User: A leucine sits beside a glutamate in a loop of my target, a STAS/SEC14 domain-containing protein from Anaerolineae. My starting nanobody is modelled against that loop, nearby strands and a helix.

Target: MSHTVIYNSELHIVESKLQGDMTLGEVEEIITKIAEIAKEKDCRFIFTDFRKVSRKLSVLQIYELPDRIKNIFTSFGLTVWFYKRANVAAKDFDDYVFHENVMVNRGHNEKVFTNIDQAVKWLIGK

Nanobody: QVQLVESGGGSVQPGESLRLSCQASGRDLFFYDMAWYRQAPGKQRELVARIIVGGGTTYGDSAWGRFTISRDNTRNTVYLQMTSLNVEDTAVYYCNGIKARILGEPPEEDYWGRGTQVTVSS

Predicted structure:
């Protein structure tokens, strides 16, 4: 699996892109990079592109994510529900809706989209 | 097809003010970094002011302290408030838009308006 995590200064978002087969360890690495940049840039808006992911996490692994992500943010002194996270998916949209529901049920501010413009507008629009 | 249409230009005397407007059709300006450029006869086009999607502004040297760029996304419009105009501000003023890109989006060309003439003379 490969990933990119950057700060997009034009939009004032933390942007990440994932490719290949997901593992919990690599997801935690990505979330750690996101939290670090979000703290450094004082940025509450996070965008992730999942459209090139080949294999998603298992259902059991997805149920573990809310606490793992919360703990990572807490380790940076951040409160995870104050951060908005927009995810973009294409072929596996319904699977990412399940991911969203798991996160939202645990208090995370997260939403999945099939369109980049809609995701960006939800993320940083008023 | 997307068009940027400038308005508010005209002839004024030195020291007066003008407000230029740039309205987009067919596109939501929310996603665009917007700018005003100007070109006087025989001169290169120069940046006057820029406003990015996140709200940050930058100004060219000629505009600093006198001009203010702003945007109204509900009206799909960008403004240039010009004050303390002088003869050197005489130019065609162009609206420009570039989509703020997410990583991995294909590049898009700039959008340009046709321009609006500003003439400052006594």
């Amino acid at each position: 699996m490969s990933h990119t995590v950057i700060y997009n200064s034009e939009l004032h978002i933390v942007e990440s892109k994932l490719q290949g087969d997901m593992t919990l360890g690599e997801v935690e690495e990505i979330i750690t990079k996101i939290a670090e940049i979000a703290k450094e840039k004082d940025c509450r808006f996070i965008f992730t592109d999942f459209r090139k992911v080949s294999r998603k996490l298992s259902v059991l692994q997805i149920y573990e994510l809310p606490d793992r992500i919360k703990n990572i943010f807490t380790s940076f002194g951040l409160t995870v529900w104050f951060y908005k996270r927009a995810n973009v998916a294409a072929k596996d949209f319904d699977d990412y809706v399940f991911h969203e529901n798991v996160m939202v049920n645990r208090g995370h501010n997260e939403k999945v989209f099939t369109n980049i413009d809609q995701a960006v507008k939800w993320l940083i629009g008023k | 097809q997307v068009q940027l249409v400038e308005s508010g230009g005209g002839s004024v005397q030195p020291g007066e003010s003008l407000r230029l407007s740039c309205q987009a059709s067919g596109r939501d300006l929310f996603f665009y970094d917007m700018a005003w450029y100007r070109q006087a006869p025989g001169k290169q086009r120069e940046l006057v002011a820029r406003i990015i999607v996140g709200g940050g502004t930058t100004y060219g040297d000629s505009a600093w302290g006198r001009f203010t760029i702003s945007r109204d996304n509900t009206r799909n419009t960008v403004y240039l408030q010009m004050t303390s105009l002088n003869v050197e501000d005489t130019a065609v003023y162009y609206c420009n838009g570039i989509k703020a890109r997410i990583l991995g989006e294909p590049p898009e060309e700039d959008y340009w308006g046709r321009g609006t003439q500003v003439t400052v003379s006594s």

How are the trials judged?

Reply: Structures and outcomes alike are computed, and no affinity here is measured. Each trial is compared with the reference, the best design so far. Substitutions are in the nanobody, and both chains are numbered sequentially.

User: What does D28S/V53G do? D28 in CDR1 forms a salt bridge with target K121, and V53 in CDR2 rests against target L11.

Reply: Predicted affinity is lower, and no reliable pose emerges. Losing either the charge pair or the hydrophobic contact could be responsible.

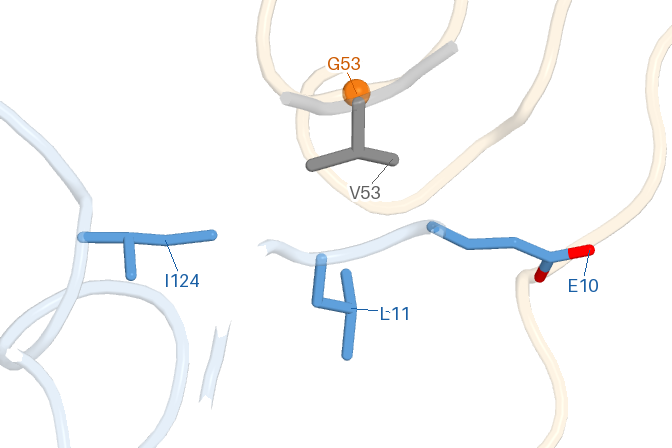
V53G overlaid on the reference pose near E10, L11 and I124, with the old side chain gray, the new orange and target residues blue. The close-ups each come from a single predicted structure, whose polar contacts are dashed; the description keeps to bonds found in a majority of the models.

User: And R101L, in CDR3? The arginine's backbone hydrogen-bonds to target N8.

Reply: This lowers predicted affinity and leaves the pose uncertain. Leucine retains the backbone, so that contact doesn't explain the loss.

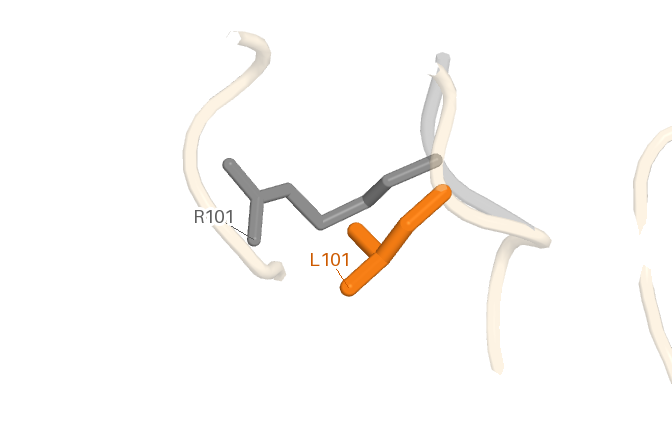
R101L, with no target residue close enough to draw.

User: What about F31Q? This CDR1 ring lies against D117, V120 and K121 on the target helix.

Reply: Predicted affinity falls, with no dependable pose. Polar glutamine probably covers the valine and neighboring side-chain carbons poorly.

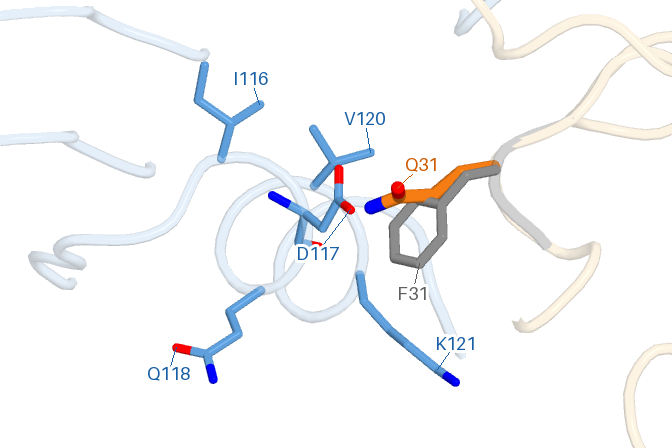
F31Q overlaid on the reference pose near D117, V120 and K121.

User: And F31S, at that same helix contact?

Reply: Again predicted affinity is lower and the placement unclear. Serine is small as well as polar, supporting the idea that this spot needs hydrophobic cover.

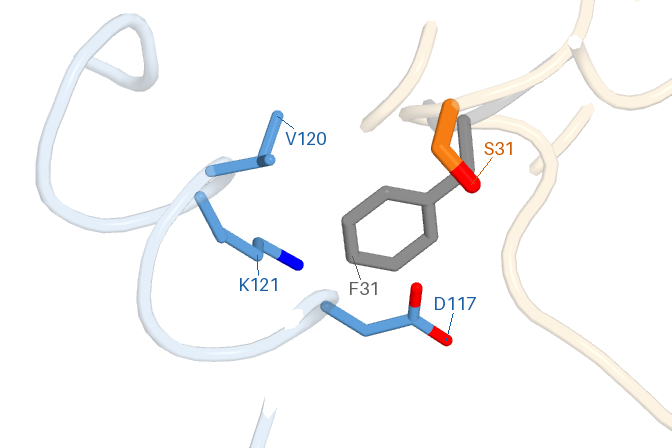
F31S overlaid on the reference pose near D117, V120 and K121.

User: How does I102H/E105R fare? In CDR3, I102 touches target L11, E15, F47, I116 and V120, while E105 touches I116 near the like-charged D117.

Reply: The pair has lower predicted affinity and no credible pose. Histidine may suit that largely hydrophobic patch badly, though arginine's effect can't be separated.

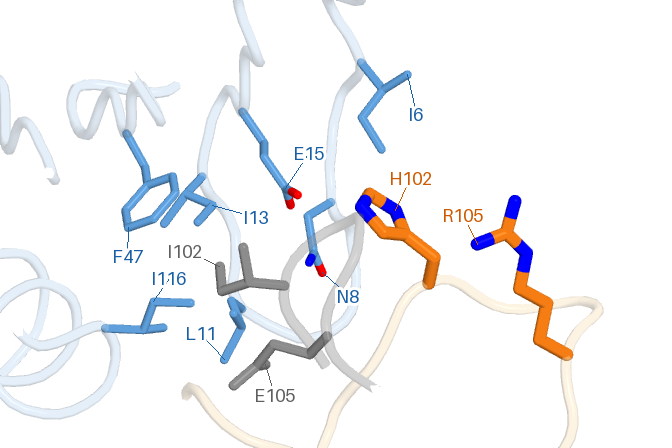
I102H/E105R overlaid on the reference pose near L11, E15, F47 and I116.

User: What about F31L/E108R? F31 covers the target helix, and E108 in CDR3 has no consistent contact.

Reply: Predicted affinity is higher, making this the reference. L31 meets target D117 and V120, and R108 forms a salt bridge with E10. L103 gains target F47 and D49, while I52 and G54 lose E10. Leucine plausibly preserves hydrophobic cover as arginine adds attraction, but neither is tested alone.

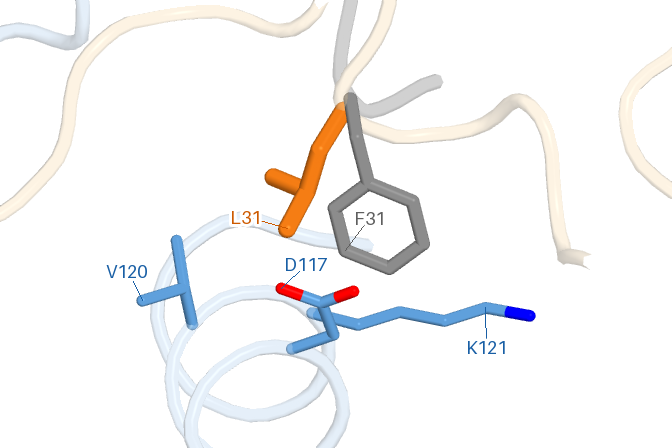
F31L beside D117, V120 and K121.

User: And R101Y, where the backbone bonds to target N8?

Reply: Predicted affinity is much lower, without a trustworthy pose. Given leucine's result too, arginine may help through its charge near this acidic loop, though the contacts don't establish that.

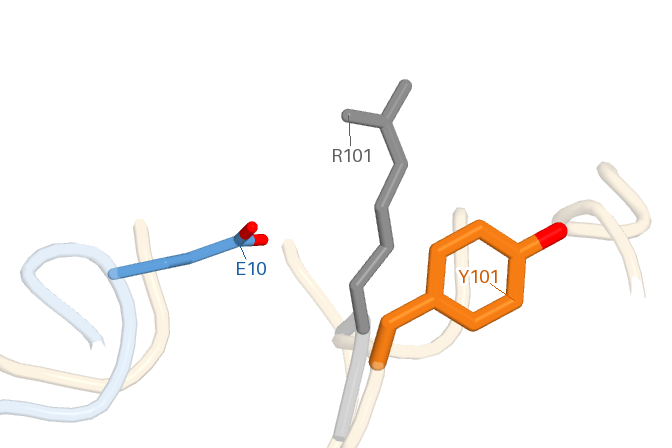
R101Y near E10.

User: What does L103G/G104R do in CDR3? L103 lies against target E15, F47 and D49 and hydrogen-bonds to E15 through its backbone. G104 only grazes E15.

Reply: Predicted affinity drops sharply, and the pose is unresolved. Removing leucine probably costs packing, while replacing glycine could also distort the loop.

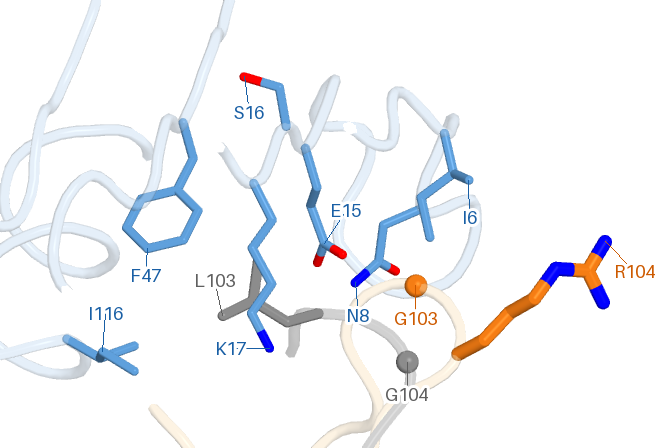
L103G/G104R overlaid on the reference pose near E15, K17 and F47.

User: And G54A? This CDR2 glycine has no consistent contact in the reference.

Reply: Predicted affinity is much higher, so the substitution is carried forward. A54 forms a backbone-to-backbone hydrogen bond with target E10 and touches L11 and H12, while R101's backbone also bonds to E10. The methyl group likely adds packing and steadies CDR2.

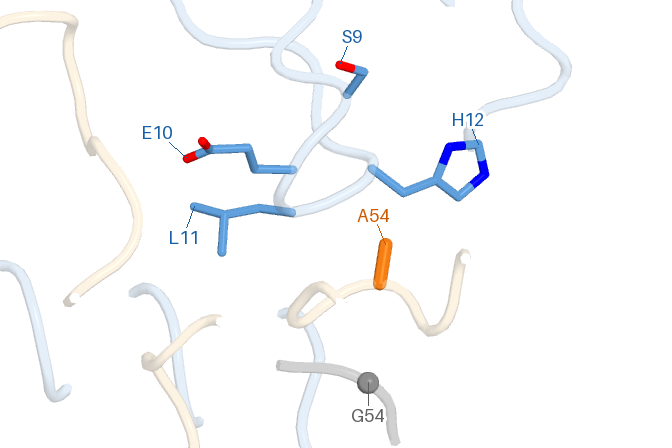
G54A beside E10, L11 and H12.

User: What about V53L, where valine meets target L11?

Reply: The result is far lower predicted affinity and no reliable pose. Leucine is also hydrophobic, so valine's compact shape probably matters, consistent with the earlier glycine variant.

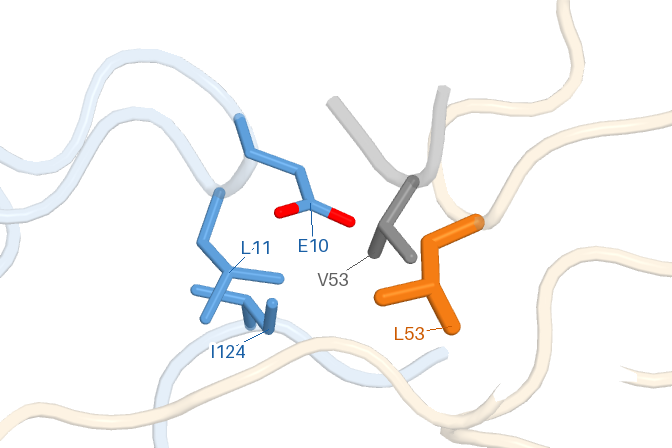
V53L near E10, L11 and I124.

User: And L31T? Leucine now touches target D117, V120 and K121.

Reply: Predicted affinity is lower. T31 reaches only V120, and R101 loses its bond to target E10, although I102 gains F47. Like glutamine and serine, threonine seems to offer too little hydrophobic surface.

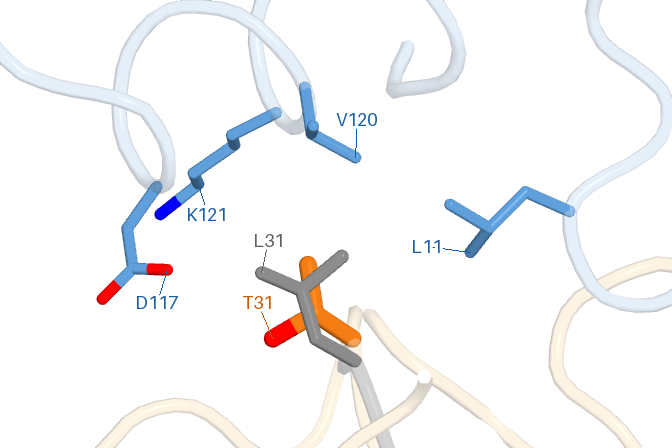
L31T beside D117, V120 and K121.

User: How about D28Y/A54W? D28 pairs with target K121, while A54 bonds to E10 and touches L11 and H12.

Reply: Together they give much lower predicted affinity. Y28 lies against target D117 and K121 without the salt bridge. W54 touches L11, H12 and I124 and bonds to L11's backbone instead of E10's. The added packing apparently can't repay the lost interactions, though either substitution could dominate.

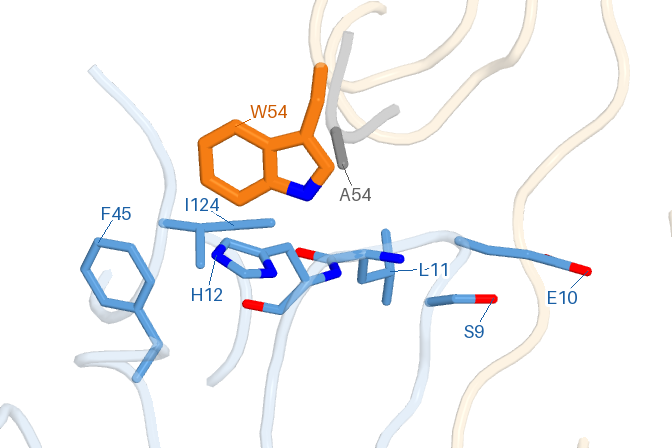
A54W near E10, L11, H12 and I124.

User: And A100G/E105M, in CDR3? A100 touches target E10 and L11, while E105 now lacks a consistent contact.

Reply: Predicted affinity falls steeply, leaving no dependable pose. Glycine may sacrifice packing and loosen the loop, but methionine's share is unknown.

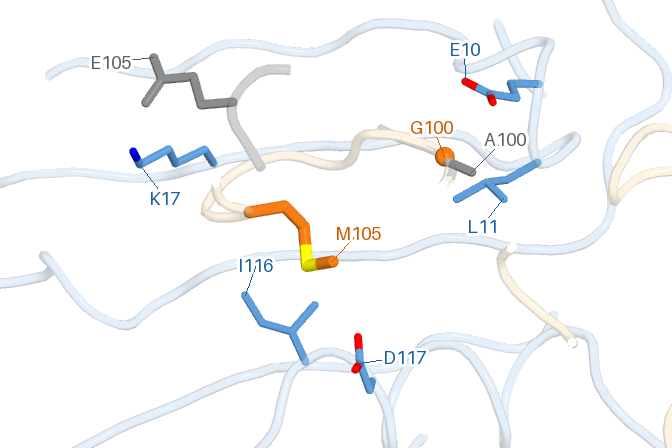
A100G/E105M near E10, L11, I116 and D117.

User: What about D33Y/E105K? D33 in CDR1 sits near the like-charged target E10, and E105 has no regular partner.

Reply: Predicted affinity is far lower. Y33 merely brushes E10, and K105 finds no lasting contact. A54 loses its E10 bond and L11 packing, and A100 loses E10. Tyrosine's bulk may displace the neighboring loops, though lysine could contribute.

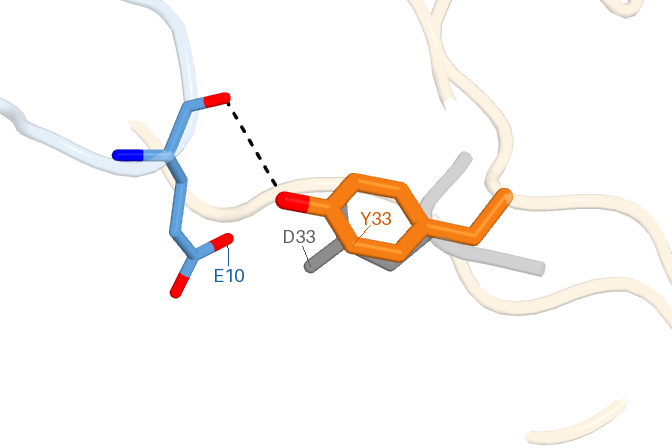
D33Y near E10.

User: And A100Y, replacing the alanine against target E10 and L11?

Reply: It lowers predicted affinity. Y100 touches target L11, D117 and V120 and hydrogen-bonds to D117. However, L31 loses V120, and I102 trades I116 and V120 for F47. The ring seems to crowd out its neighbors.

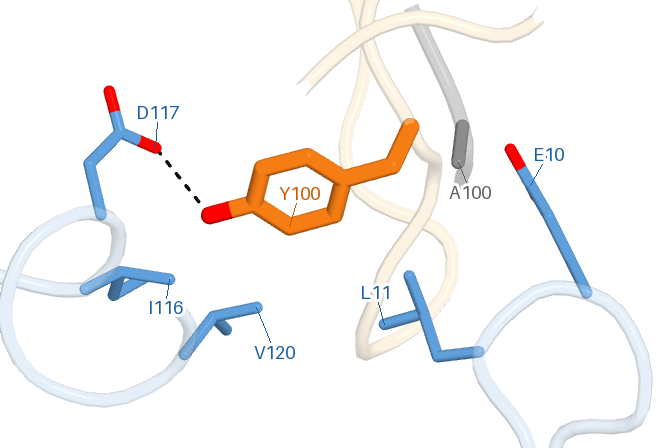
A100Y near L11, I116, D117 and V120.

User: What does F30Q/L103R do? F30 in CDR1 lies against target K121, I124 and G125, and L103 against E15, F47 and D49.

Reply: Predicted affinity is much lower, with the placement uncertain. Both substitutions replace hydrophobic side chains with polar ones, so lost packing at either site is plausible.

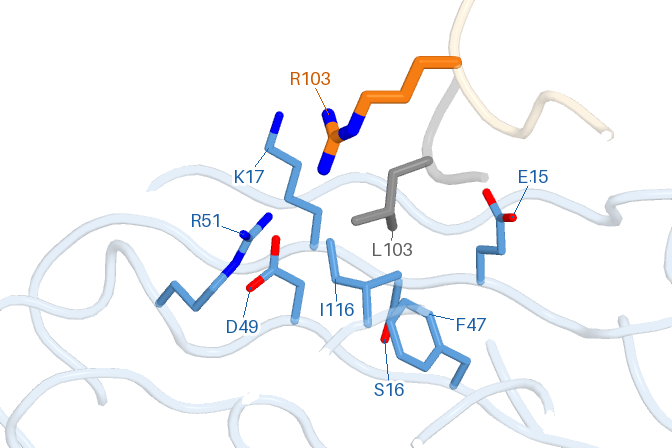
L103R overlaid on the reference pose near E15, F47 and D49.

User: And D33N, at the aspartate near target E10?

Reply: Predicted affinity is higher, and this becomes the reference. N33 hydrogen-bonds to E10, though A100 loses its contact there. Asparagine likely relieves charge repulsion and supplies a donor without tyrosine's bulk.

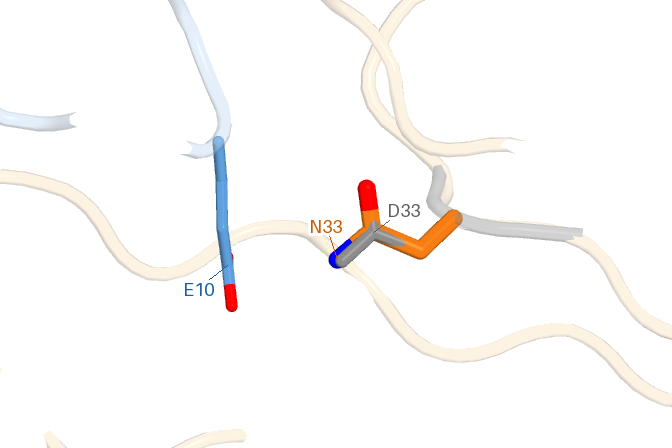
D33N beside E10.

User: Which design is best overall?

Reply: The one carrying F31L/D33N/G54A/E108R, with a confidently modelled interface and much higher predicted affinity than the start. R108's salt bridge isn't among its final contacts, so that residue's contribution remains uncertain.

Final nanobody: QVQLVESGGGSVQPGESLRLSCQASGRDLFLYNMAWYRQAPGKQRELVARIIVAGGTTYGDSAWGRFTISRDNTRNTVYLQMTSLNVEDTAVYYCNGIKARILGEPPREDYWGRGTQVTVSS

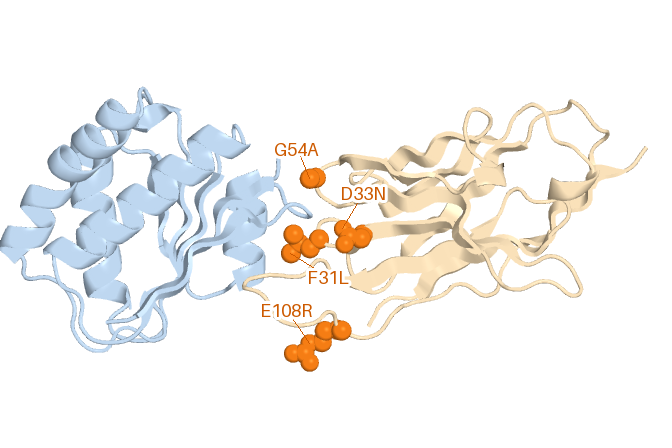
The final complex, with the target pale blue, the nanobody pale orange and substituted side chains as orange spheres.

User: What does this target want from a binder?

Reply: The predictions favor compact hydrophobic residues around target L11, namely V53, A54 and A100. Target E10 suits a small neutral donor, N33, along with backbone hydrogen bonds from A54 and R101, where arginine outperforms both replacements.

On the target helix, they favor hydrophobic cover from L31, with F30 alongside, D28 pairing with K121 and K99 with D117. I102 bridges target L11, I116 and V120, and L103 covers the strands around F47. Support for keeping D28, F30, I102 and L103 comes from paired substitutions, and K99 is untested.

The predictions argue against polar residues at nanobody position 31, negative charge at 33, and larger side chains at 53 or 100. Large rings at 33 and 54 also look unfavorable, though each is seen only alongside another substitution.